# Reshaping an antibody interface against glutaredoxin 3

An arginine projects from a helix of glutaredoxin 3, just beyond the protein's redox-active cysteine pair. It lay in the middle of the site covered by the antibody Fv studied here. Every structure and binding outcome below was computed, and none was measured.

Target: MANVEIYTKETCPYCHRAKALLSSKGVSFQELPIDGNAAKREEMIKRSGRTTVPQIFIDAQHIGGCDDLYALDARGGLDPLLK

Starting design: VH: QVQLQQSGAELARPGASVKLSCKASGYTSRTDYANWVKQRTGQGLEWIGEILPYIGITYYNEKFKGKATLTADKSSSTAYMQLSSLTSEDSAVYFCTRYDIFTGDGYDAKEYWGQGTLVTVSA VL: QAVVTQESALTTSPGETVTLTCRSSTGAITTDNDVNWVQEKPDHLFTGLIGGNNNRVPGVPARFSGSLIGDKAALTITGAQTEDEAIYFCALWIGNRYVFGGGTKLTVL

Predicted starting complex, target first:
């Protein structure tokens, strides 16, 4: 079972869409909210090189944001990573 | 350019179910989300939920779980909403909207609305 | 429960600049939000105007602009026209749903 992590904010409409795709694959994931948490936000930036949410990691590999996750799935690359 | 055509008005009795449709024509993509919005007369707008028709992923406003069921037929580019166990509270105009998660610019700057479907629940 | 508040009504004149505001009960609206503005004209004619706080939908006249002012989102119409008489809604994602404001009826006299 892959280790899936997702950084999120409550104000982000793309975060629930990324979570929905992951859930549709039957996987669980660790949600890492950055709302009001400067340390967690800095952690996301350091790991991803990006300042926006969501940011998805699978087995510590940076996948990207919601659009990156959906693009990966569309080309058949997501399922192999989730095994 | 996407055009959204919704099904015609519905007159139903309390306790019945209705199924509304929203057909997209013109250019659509695998990442187009269909949303449903409720407008009661003299009241504002309530978001019901969304569906990604290509793979059937749904997300609901908790208020409408159990009331609304979203489905889609990707071959016809049609989204559906079934309203169950109808009451007078369900009398409203229902709109479908579409926007695309893959715009190339991040956020959905494209937003299209259907013409609305009137649902009247009358004893 | 989250509430999004807009002015109930505003009146302006052709050629004037008018600003509509949108406030969230859950806190300040910031660049972390994704505010949408939608116009409703008679017979339930809805047209998207602004998404992502300040991105104009293609085909929307340049006189419409979105911004953040203080703790609120704002829709500004620079040089209002008589056809801009309509009801304007804002919407933003709050936690687990989109929440619409109550709408502002704009009268252009």
């Amino acid at each position: 079972m892959a280790n899936v992590e997702i950084y999120t904010k409550e104000t982000c409409p793309y975060c629930h869409r990324a979570k929905a795709l992951l859930s549709s694959k039957g996987v669980s994931f660790q949600e890492l909210p950055i709302d009001g948490n400067a340390a967690k936000r800095e952690e996301m930036i350091k790991r991803s090189g990006r300042t926006t949410v969501p940011q998805i990691f699978i087995d510590a590999q940076h996948i990207g944001g919601c659009d990156d996750l959906y693009a990966l799935d569309a080309r058949g690359g997501l399922d192999p990573l989730l095994k | 350019q996407v055009q959204l055509q919704q099904s015609g008005a519905e007159l139903a009795r309390p306790g019945a179910s209705v199924k509304l449709s929203c057909k997209a024509s013109g250019y659509t993509s695998r990442t187009d989300y269909a949303n449903w919005v409720k407008q009661r007369t003299g009241q504002g707008l309530e978001w019901i939920g969304e569906i990604l028709p290509y793979i059937g992923i749904t997300y609901y406003n908790e208020k409408f779980k159990g009331k609304a069921t979203l489905t889609a037929d990707k071959s016809s580019s049609t989204a559906y909403m079934q309203l169950s166990s109808l009451t007078s509270e369900d009398s409203a105009v229902y709109f479908c909207t579409r926007y695309d998660i893959f715009t190339g610019d991040g956020y959905d700057a494209k937003e299209y609305w259907g013409q609305g479907t009137l649902v009247t629940v009358s004893a | 429960q989250a509430v999004v508040t807009q002015e109930s009504a505003l009146t302006t004149s052709p050629g004037e600049t008018v600003t509509l505001t949108c406030r969230s009960s859950t806190g300040a609206i910031t660049t972390d939000n994704d505010v949408n503005w939608v116009q409703e004209k008679p017979d339930h004619l809805f047209t998207g105007l602004i998404g992502g706080n300040n991105n104009r939908v293609p085909g929307v006249p340049a006189r419409f602009s979105g911004s953040l002012i203080g703790d609120k989102a704002a829709l500004t119409i620079t040089g209002a026209q008589t056809e801009d008489e309509a009801i304007y809604f804002c919407a933003l994602w709050i936690g687990n749903r989109y929440v619409f404001g109550g709408g502002t009826k704009l009268t252009v006299l």

Numbering runs sequentially along each chain. Binder residues are marked VH or VL, and unmarked residues belong to the target. Each variant was made from, and compared with, the best design so far, called the parent.

## 1. VH Tyr99Glu and VL Asn33Asp

VH Tyr99 in CDR-H3 lay against the target's Arg17, while VL Asn33 in CDR-L1 grazed Thr11. The predicted binding call was no change, and the parent stayed. The glutamate formed a salt bridge with Arg17, but VH Lys110 now sat near that arginine, and repulsion may have cancelled the benefit. VL Asp33 still only grazed Thr11.

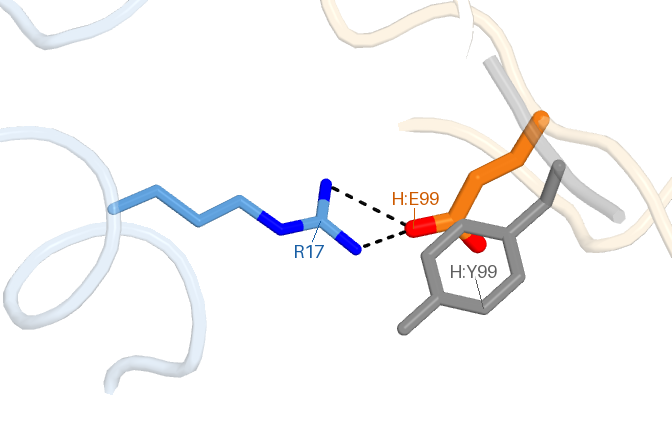
VH Tyr99Glu beside Arg17, with the old side chain gray, the new one orange and target residues blue. Only one of the repeated predictions is pictured each time, with dashes for its possible hydrogen bonds; the text counts only contacts that most of the models share.

## 2. VH Tyr99Arg and VL Asp34Gln

VH Tyr99 contacted Arg17, and VL Asp34 in CDR-L1 rested on Pro13. Predicted binding was far weaker than the parent's, and the variant could not be placed reliably. Repulsion between the two arginines is plausible, though the glutamine may have contributed.

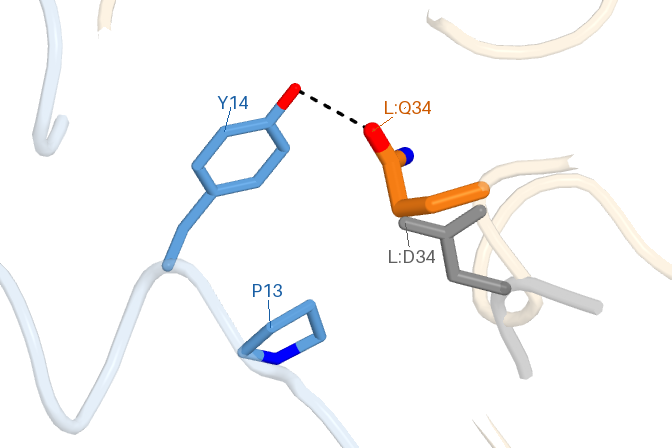
VL Asp34Gln beside target Pro13 and Tyr14.

## 3. VH Glu50Trp

VH Glu50 in CDR-H2 made a hydrogen bond to His16 and a salt bridge with Arg17. With tryptophan introduced, the computed verdict was severe impairment. No dependable pose emerged, probably because a bulky, neutral ring cannot replace a carboxylate that serves two polar partners.

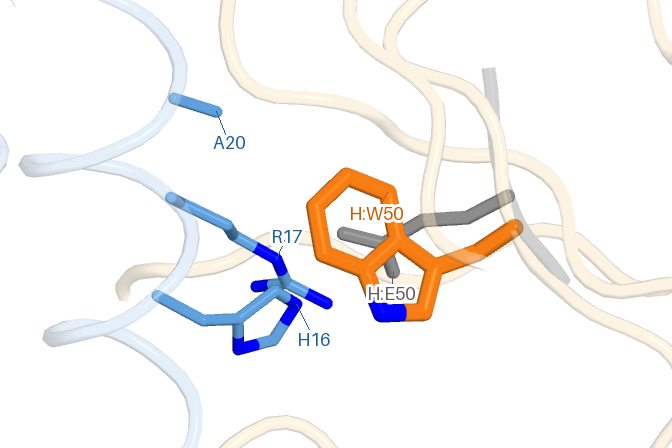
VH Glu50Trp overlaid on the parent's pose, near target His16, Arg17 and Ala20.

## 4. VL Asp32Gly

VL Asp32 in CDR-L1 lay against Lys9, paired with its charge and made a backbone hydrogen bond to Thr11. The predicted call was a large loss, with no trustworthy pose. Glycine removes the charge and loosens the backbone, and either could have unsettled this loop.

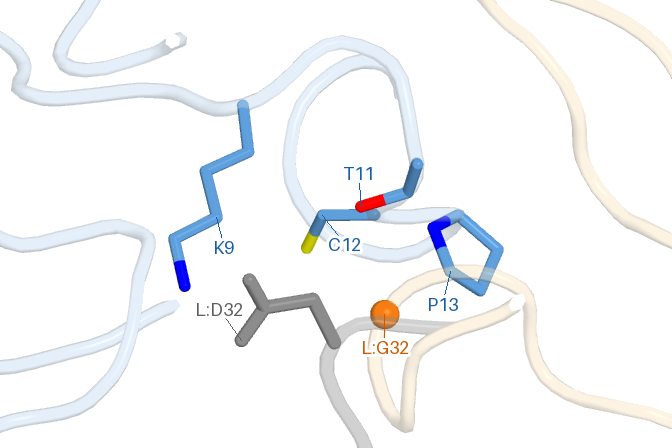
VL Asp32Gly overlaid on the parent's pose, near target Lys9 and Thr11.

## 5. VH Tyr107His and VL Asp34Tyr

VH Tyr107 in CDR-H3 touched Tyr14, and VL Asp34 touched the adjacent Pro13. Modelled binding was much weaker than the parent's, and the arrangement was uncertain. Shrinking one side chain while enlarging the other may have spoiled the fit, but neither was tested alone.

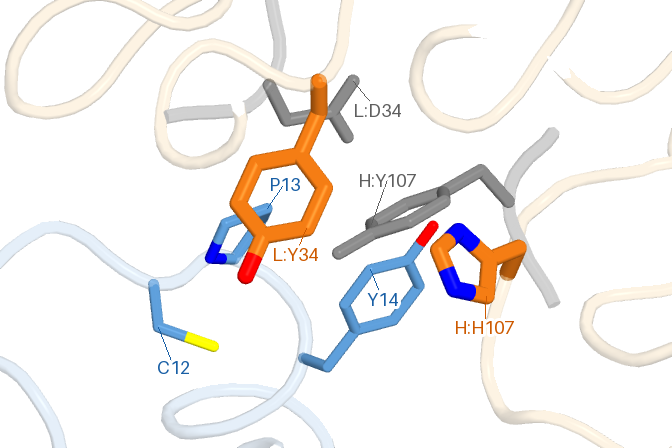
VL Asp34Tyr and VH Tyr107His around target Cys12, Pro13 and Tyr14.

## 6. VH Tyr33His

VH Tyr33 in CDR-H1 leaned on Arg17 and hydrogen-bonded to Tyr70. With histidine there, the predicted verdict was strong impairment, without a credible pose. A smaller, more polar ring may be a poor neighbor for the arginine.

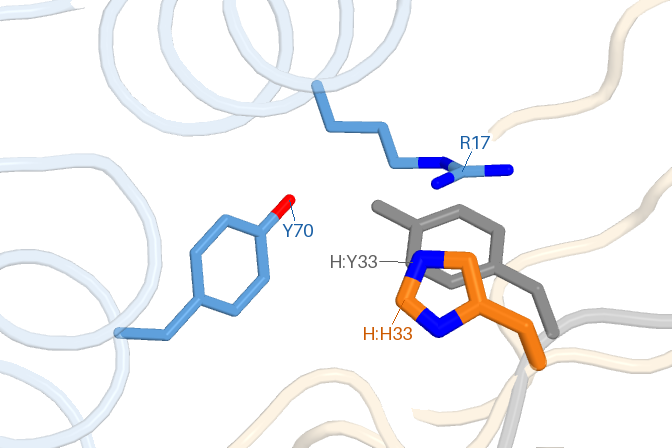
VH Tyr33His beside target Arg17 and Tyr70.

## 7. VH Tyr59Gly and VL Tyr98Phe

VH Tyr59 in CDR-H2 covered His16, while VL Tyr98 in CDR-L3 brushed Pro13 and Arg17. The computed call was a heavy loss, and the contacts could not be read. Deleting a whole ring seems the likelier cause, although the missing VL hydroxyl could also have mattered.

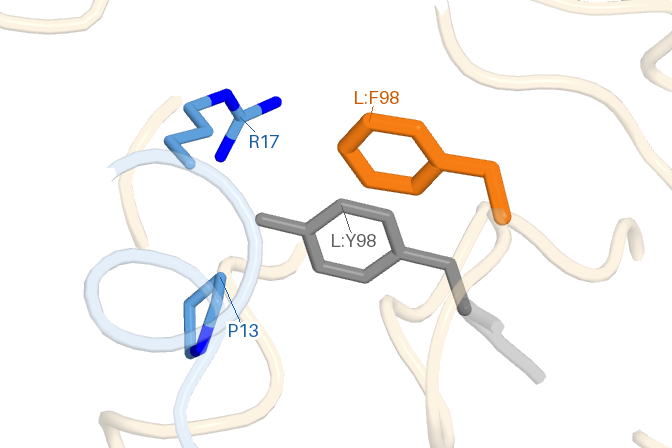
VL Tyr98Phe beside target Pro13 and Arg17.

## 8. VH Leu52Lys and VH Tyr99Phe

VH Leu52 in CDR-H2 sat against Tyr70, and VH Tyr99 against Arg17. This variant was predicted to bind far more weakly and had no reliable pose. Lysine brought positive charge to a nonpolar contact near Arg17, a possible penalty that cannot be separated from the phenylalanine's effect.

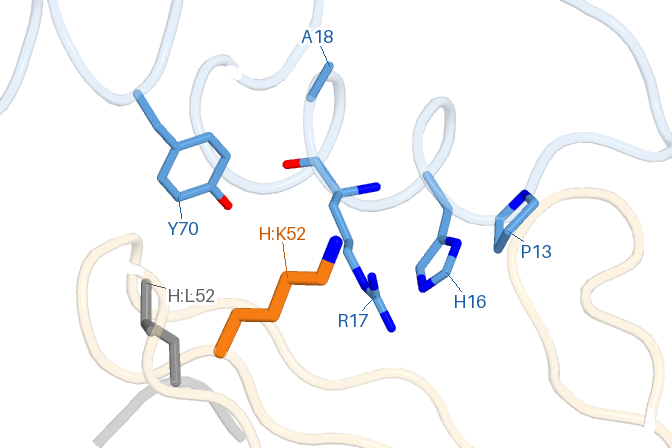
VH Leu52Lys overlaid on the parent's pose, near target His16, Arg17 and Tyr70.

## 9. VH Phe102Trp and VL Trp93Asn

VH Phe102 in CDR-H3 met Asp67, and VL Trp93 in CDR-L3 spanned Cys12, Pro13 and His16. With both replaced, the modelled verdict was severe impairment, leaving the pose unresolved. Asparagine probably could not cover the same surface, and the larger VH ring may have added crowding.

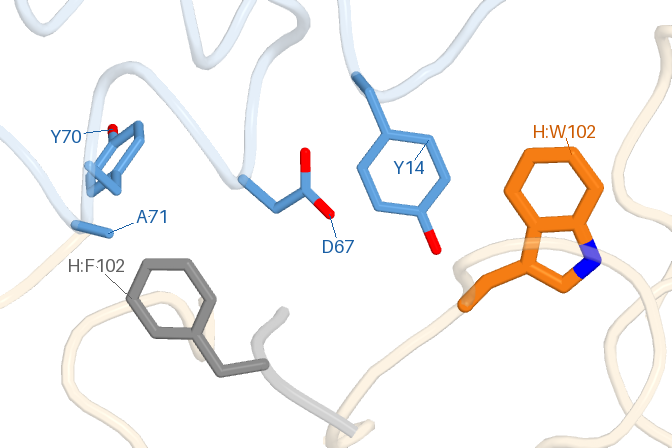
VH Phe102Trp overlaid on the parent's pose, near target Asp67, Tyr70 and Ala71.

## 10. VH Ile57Leu

VH Ile57 in CDR-H2 contacted Ala20 and Ser24. The predicted call was no change, so isoleucine stayed. Leucine retained only the Ala20 contact, suggesting that reaching Ser24 from here mattered little.

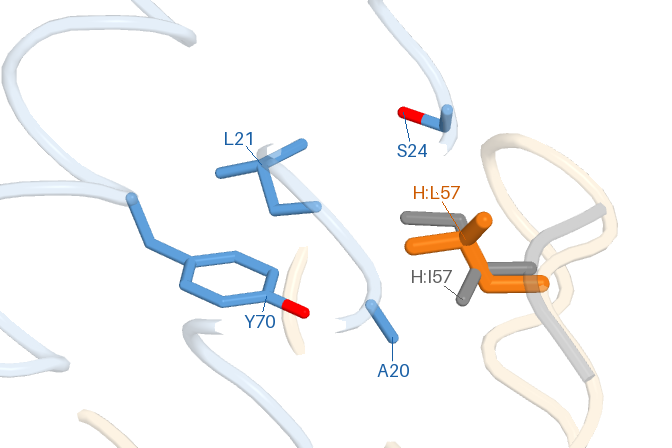
VH Ile57Leu near target Ala20, Leu21 and Ser24.

## 11. VL Asp32Ala and VL Trp93Met

VL Asp32 engaged Lys9 and Thr11, while VL Trp93 covered Cys12, Pro13 and His16. Computed binding fell far below the parent's, with no convincing placement. Losing the charge, the broad ring or both could explain this, in line with variants 4 and 9.

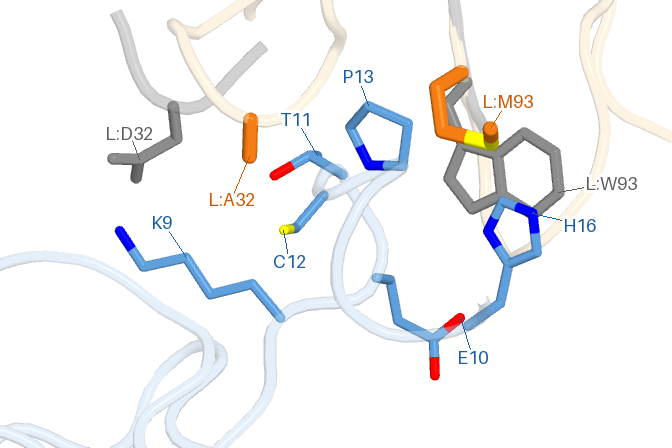
VL Trp93Met and VL Asp32Ala overlaid on the parent's pose, near target Lys9, Thr11, Pro13 and His16.

## 12. VH Tyr33Ser

This substitution removed the side chain that joined VH Tyr33 to Arg17 and Tyr70. The predicted verdict was no change, and the parent was retained.

Serine scarcely reached Arg17. In CDR-H2, VH Tyr54 gained a hydrogen bond to Asp73, and VH Ile55 met Ala20 and Leu21. Meanwhile VH Leu52 left Tyr70, VH Ile57 left Ser24 and VL Trp93 left Cys12. The gains apparently balanced the losses.

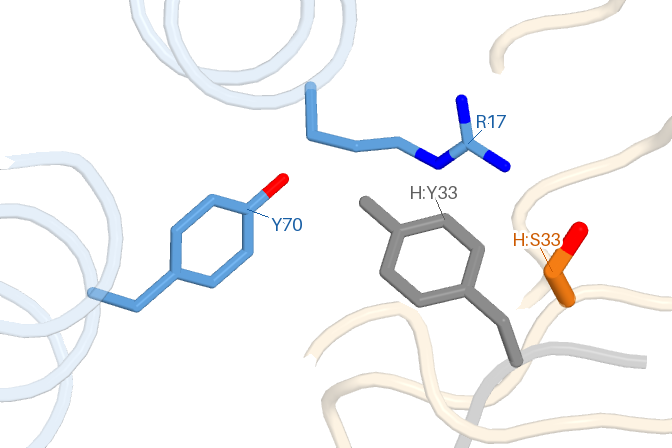
VH Tyr33Ser beside target Arg17 and Tyr70.

## 13. VH Tyr33Phe

Here VH Tyr33 kept the ring that lay on Arg17 but lost the hydroxyl available for bonding to Tyr70. The predicted call was a gain, and this variant became the parent.

Phenylalanine still rested on Arg17, although VH Phe102 lost its Asp67 contact. Polar groups pay a price for leaving water, which the old hydrogen bond perhaps did not repay. That would fit histidine's poor showing, while the small serine may have escaped a penalty through rearrangement.

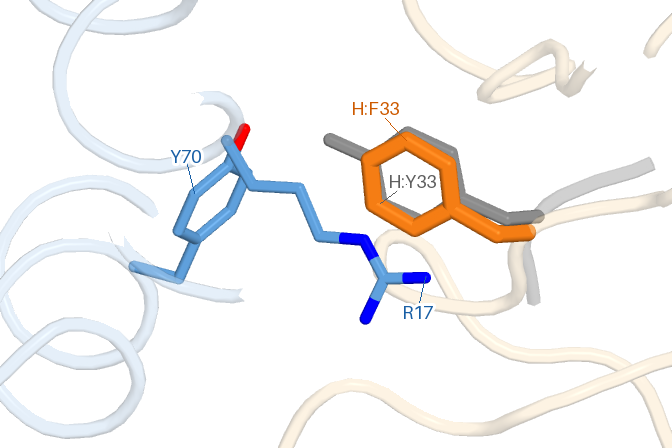
VH Tyr33Phe beside target Arg17 and Tyr70.

## 14. VH Leu52Ile and VL Asp34Tyr

In the new parent, VH Leu52 touched Tyr70, and VL Asp34 contacted Pro13 and Tyr14, hydrogen-bonding to the latter. Predicted binding was weaker, and the pair was dropped.

The pose shifted, with the isoleucine on Arg17 and the tyrosine across Cys12, Pro13 and Tyr14. VH Ile55 reached Ala20, and new hydrogen bonds joined VH Tyr99 to Arg17 and VL Trp93 to the Thr11 backbone. However, the bond to Tyr14 vanished, as did the one from VH Glu50 to His16. VH Ile101 also left Arg17, and VL Asn33 left Thr11. The bulky tyrosine may have forced the shift.

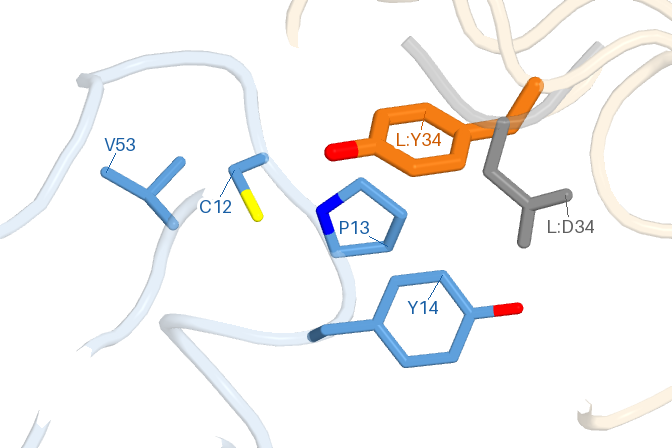
VL Asp34Tyr near target Cys12, Pro13 and Tyr14.

## 15. VH Thr31Ile and VH Thr103Ser

VH Thr31 in CDR-H1 lay against Tyr70, and VH Thr103 in CDR-H3 skimmed Asp67. The computed verdict was improvement, and both substitutions were carried forward.

Isoleucine kept the Tyr70 contact, while serine had no stable partner. VH Tyr54 now met Tyr70 and hydrogen-bonded to Asp73, VH Leu52 moved from Tyr70 to Arg17, and VH Ile101 left Arg17. Better nonpolar cover for Tyr70 may have helped, but neither substitution can take sole credit.

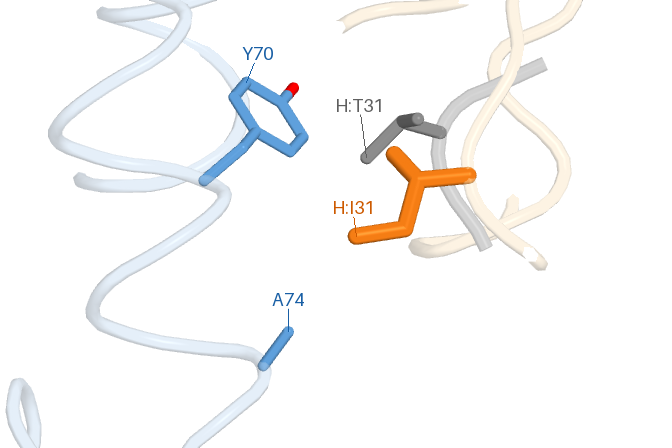
VH Thr31Ile beside target Tyr70 and Ala74.

## 16. VH Tyr107Phe

VH Tyr107 now rested on Thr52. The predicted call was no change, and tyrosine was kept. Phenylalanine only brushed Thr52, while VL Asp32 gained a contact with Val53. The hydroxyl seemed to contribute little.

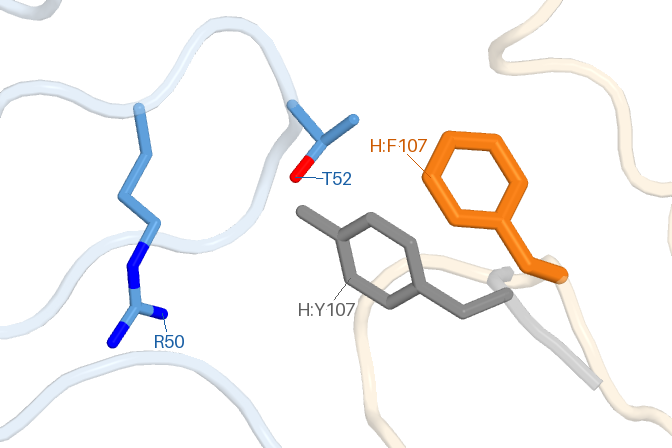
VH Tyr107Phe beside target Arg50 and Thr52.

## 17. VH Leu52Ile

VH Leu52 contacted Arg17 in this parent. The variant's predicted binding was far stronger, and it became the parent.

Isoleucine touched both Arg17 and Tyr70, VH Tyr54 added a hydrogen bond to the Ala74 backbone, and VH Phe102 reached Tyr70. Branching closer to the backbone probably suited the space between the arginine and tyrosine. This casts suspicion on VL Asp34Tyr in variant 14, although the parents differed.

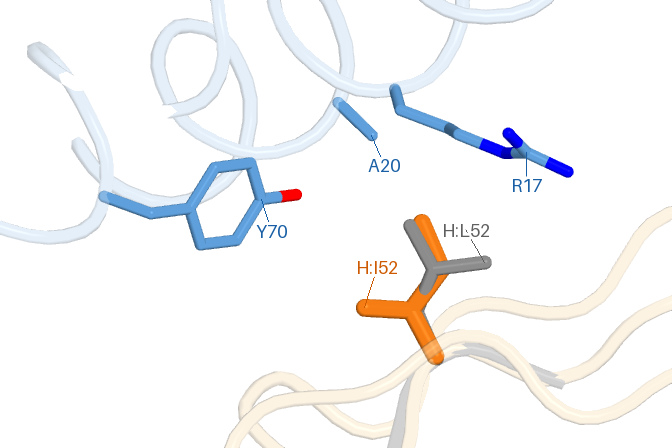
VH Leu52Ile near target Arg17, Ala20 and Tyr70.

## The resulting design

Variant 17 was the best overall, with predicted binding far better than the start. It carried VH Thr31Ile, VH Tyr33Phe, VH Leu52Ile and VH Thr103Ser, with VL unchanged, and its interface was modelled with confidence.

Final design: VH: QVQLQQSGAELARPGASVKLSCKASGYTSRIDFANWVKQRTGQGLEWIGEIIPYIGITYYNEKFKGKATLTADKSSSTAYMQLSSLTSEDSAVYFCTRYDIFSGDGYDAKEYWGQGTLVTVSA VL: QAVVTQESALTTSPGETVTLTCRSSTGAITTDNDVNWVQEKPDHLFTGLIGGNNNRVPGVPARFSGSLIGDKAALTITGAQTEDEAIYFCALWIGNRYVFGGGTKLTVL

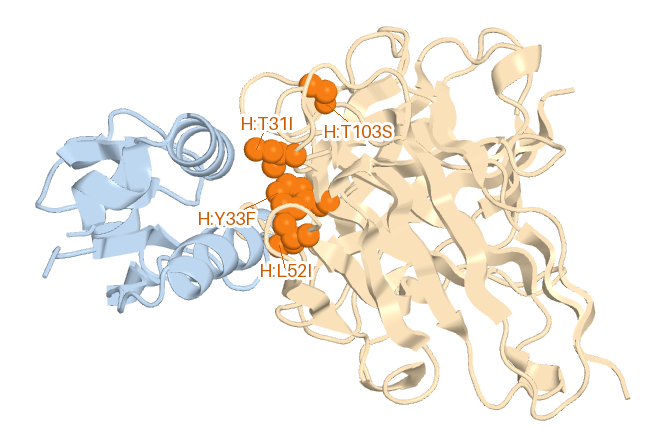
The final complex, with the target pale blue, the binder pale orange and substituted side chains as orange spheres.

## What this target wants from a binder

The predictions favored nonpolar side chains around Arg17 and Tyr70, with VH Phe33 and VH Ile52 touching both. VH Ile31, VH Tyr54, VH Ile101 and VH Phe102 further enclosed Tyr70. They also favored keeping two acids, VH Glu50 for His16 and Arg17, and VL Asp32 beside Lys9, although the latter ended with packing and backbone bonds rather than a salt bridge.

Paired substitutions suggested, less firmly, keeping the large rings of VL Trp93 and VH Tyr59 against His16 and the compact VL Asp34 at Pro13. They also argued against positive charge near Arg17, at VH positions 52 and 99. Conservative changes at VH positions 57 and 107 were tolerated. The clearest things to avoid, by prediction, were histidine at VH 33, tryptophan at VH 50 and glycine at VL 32.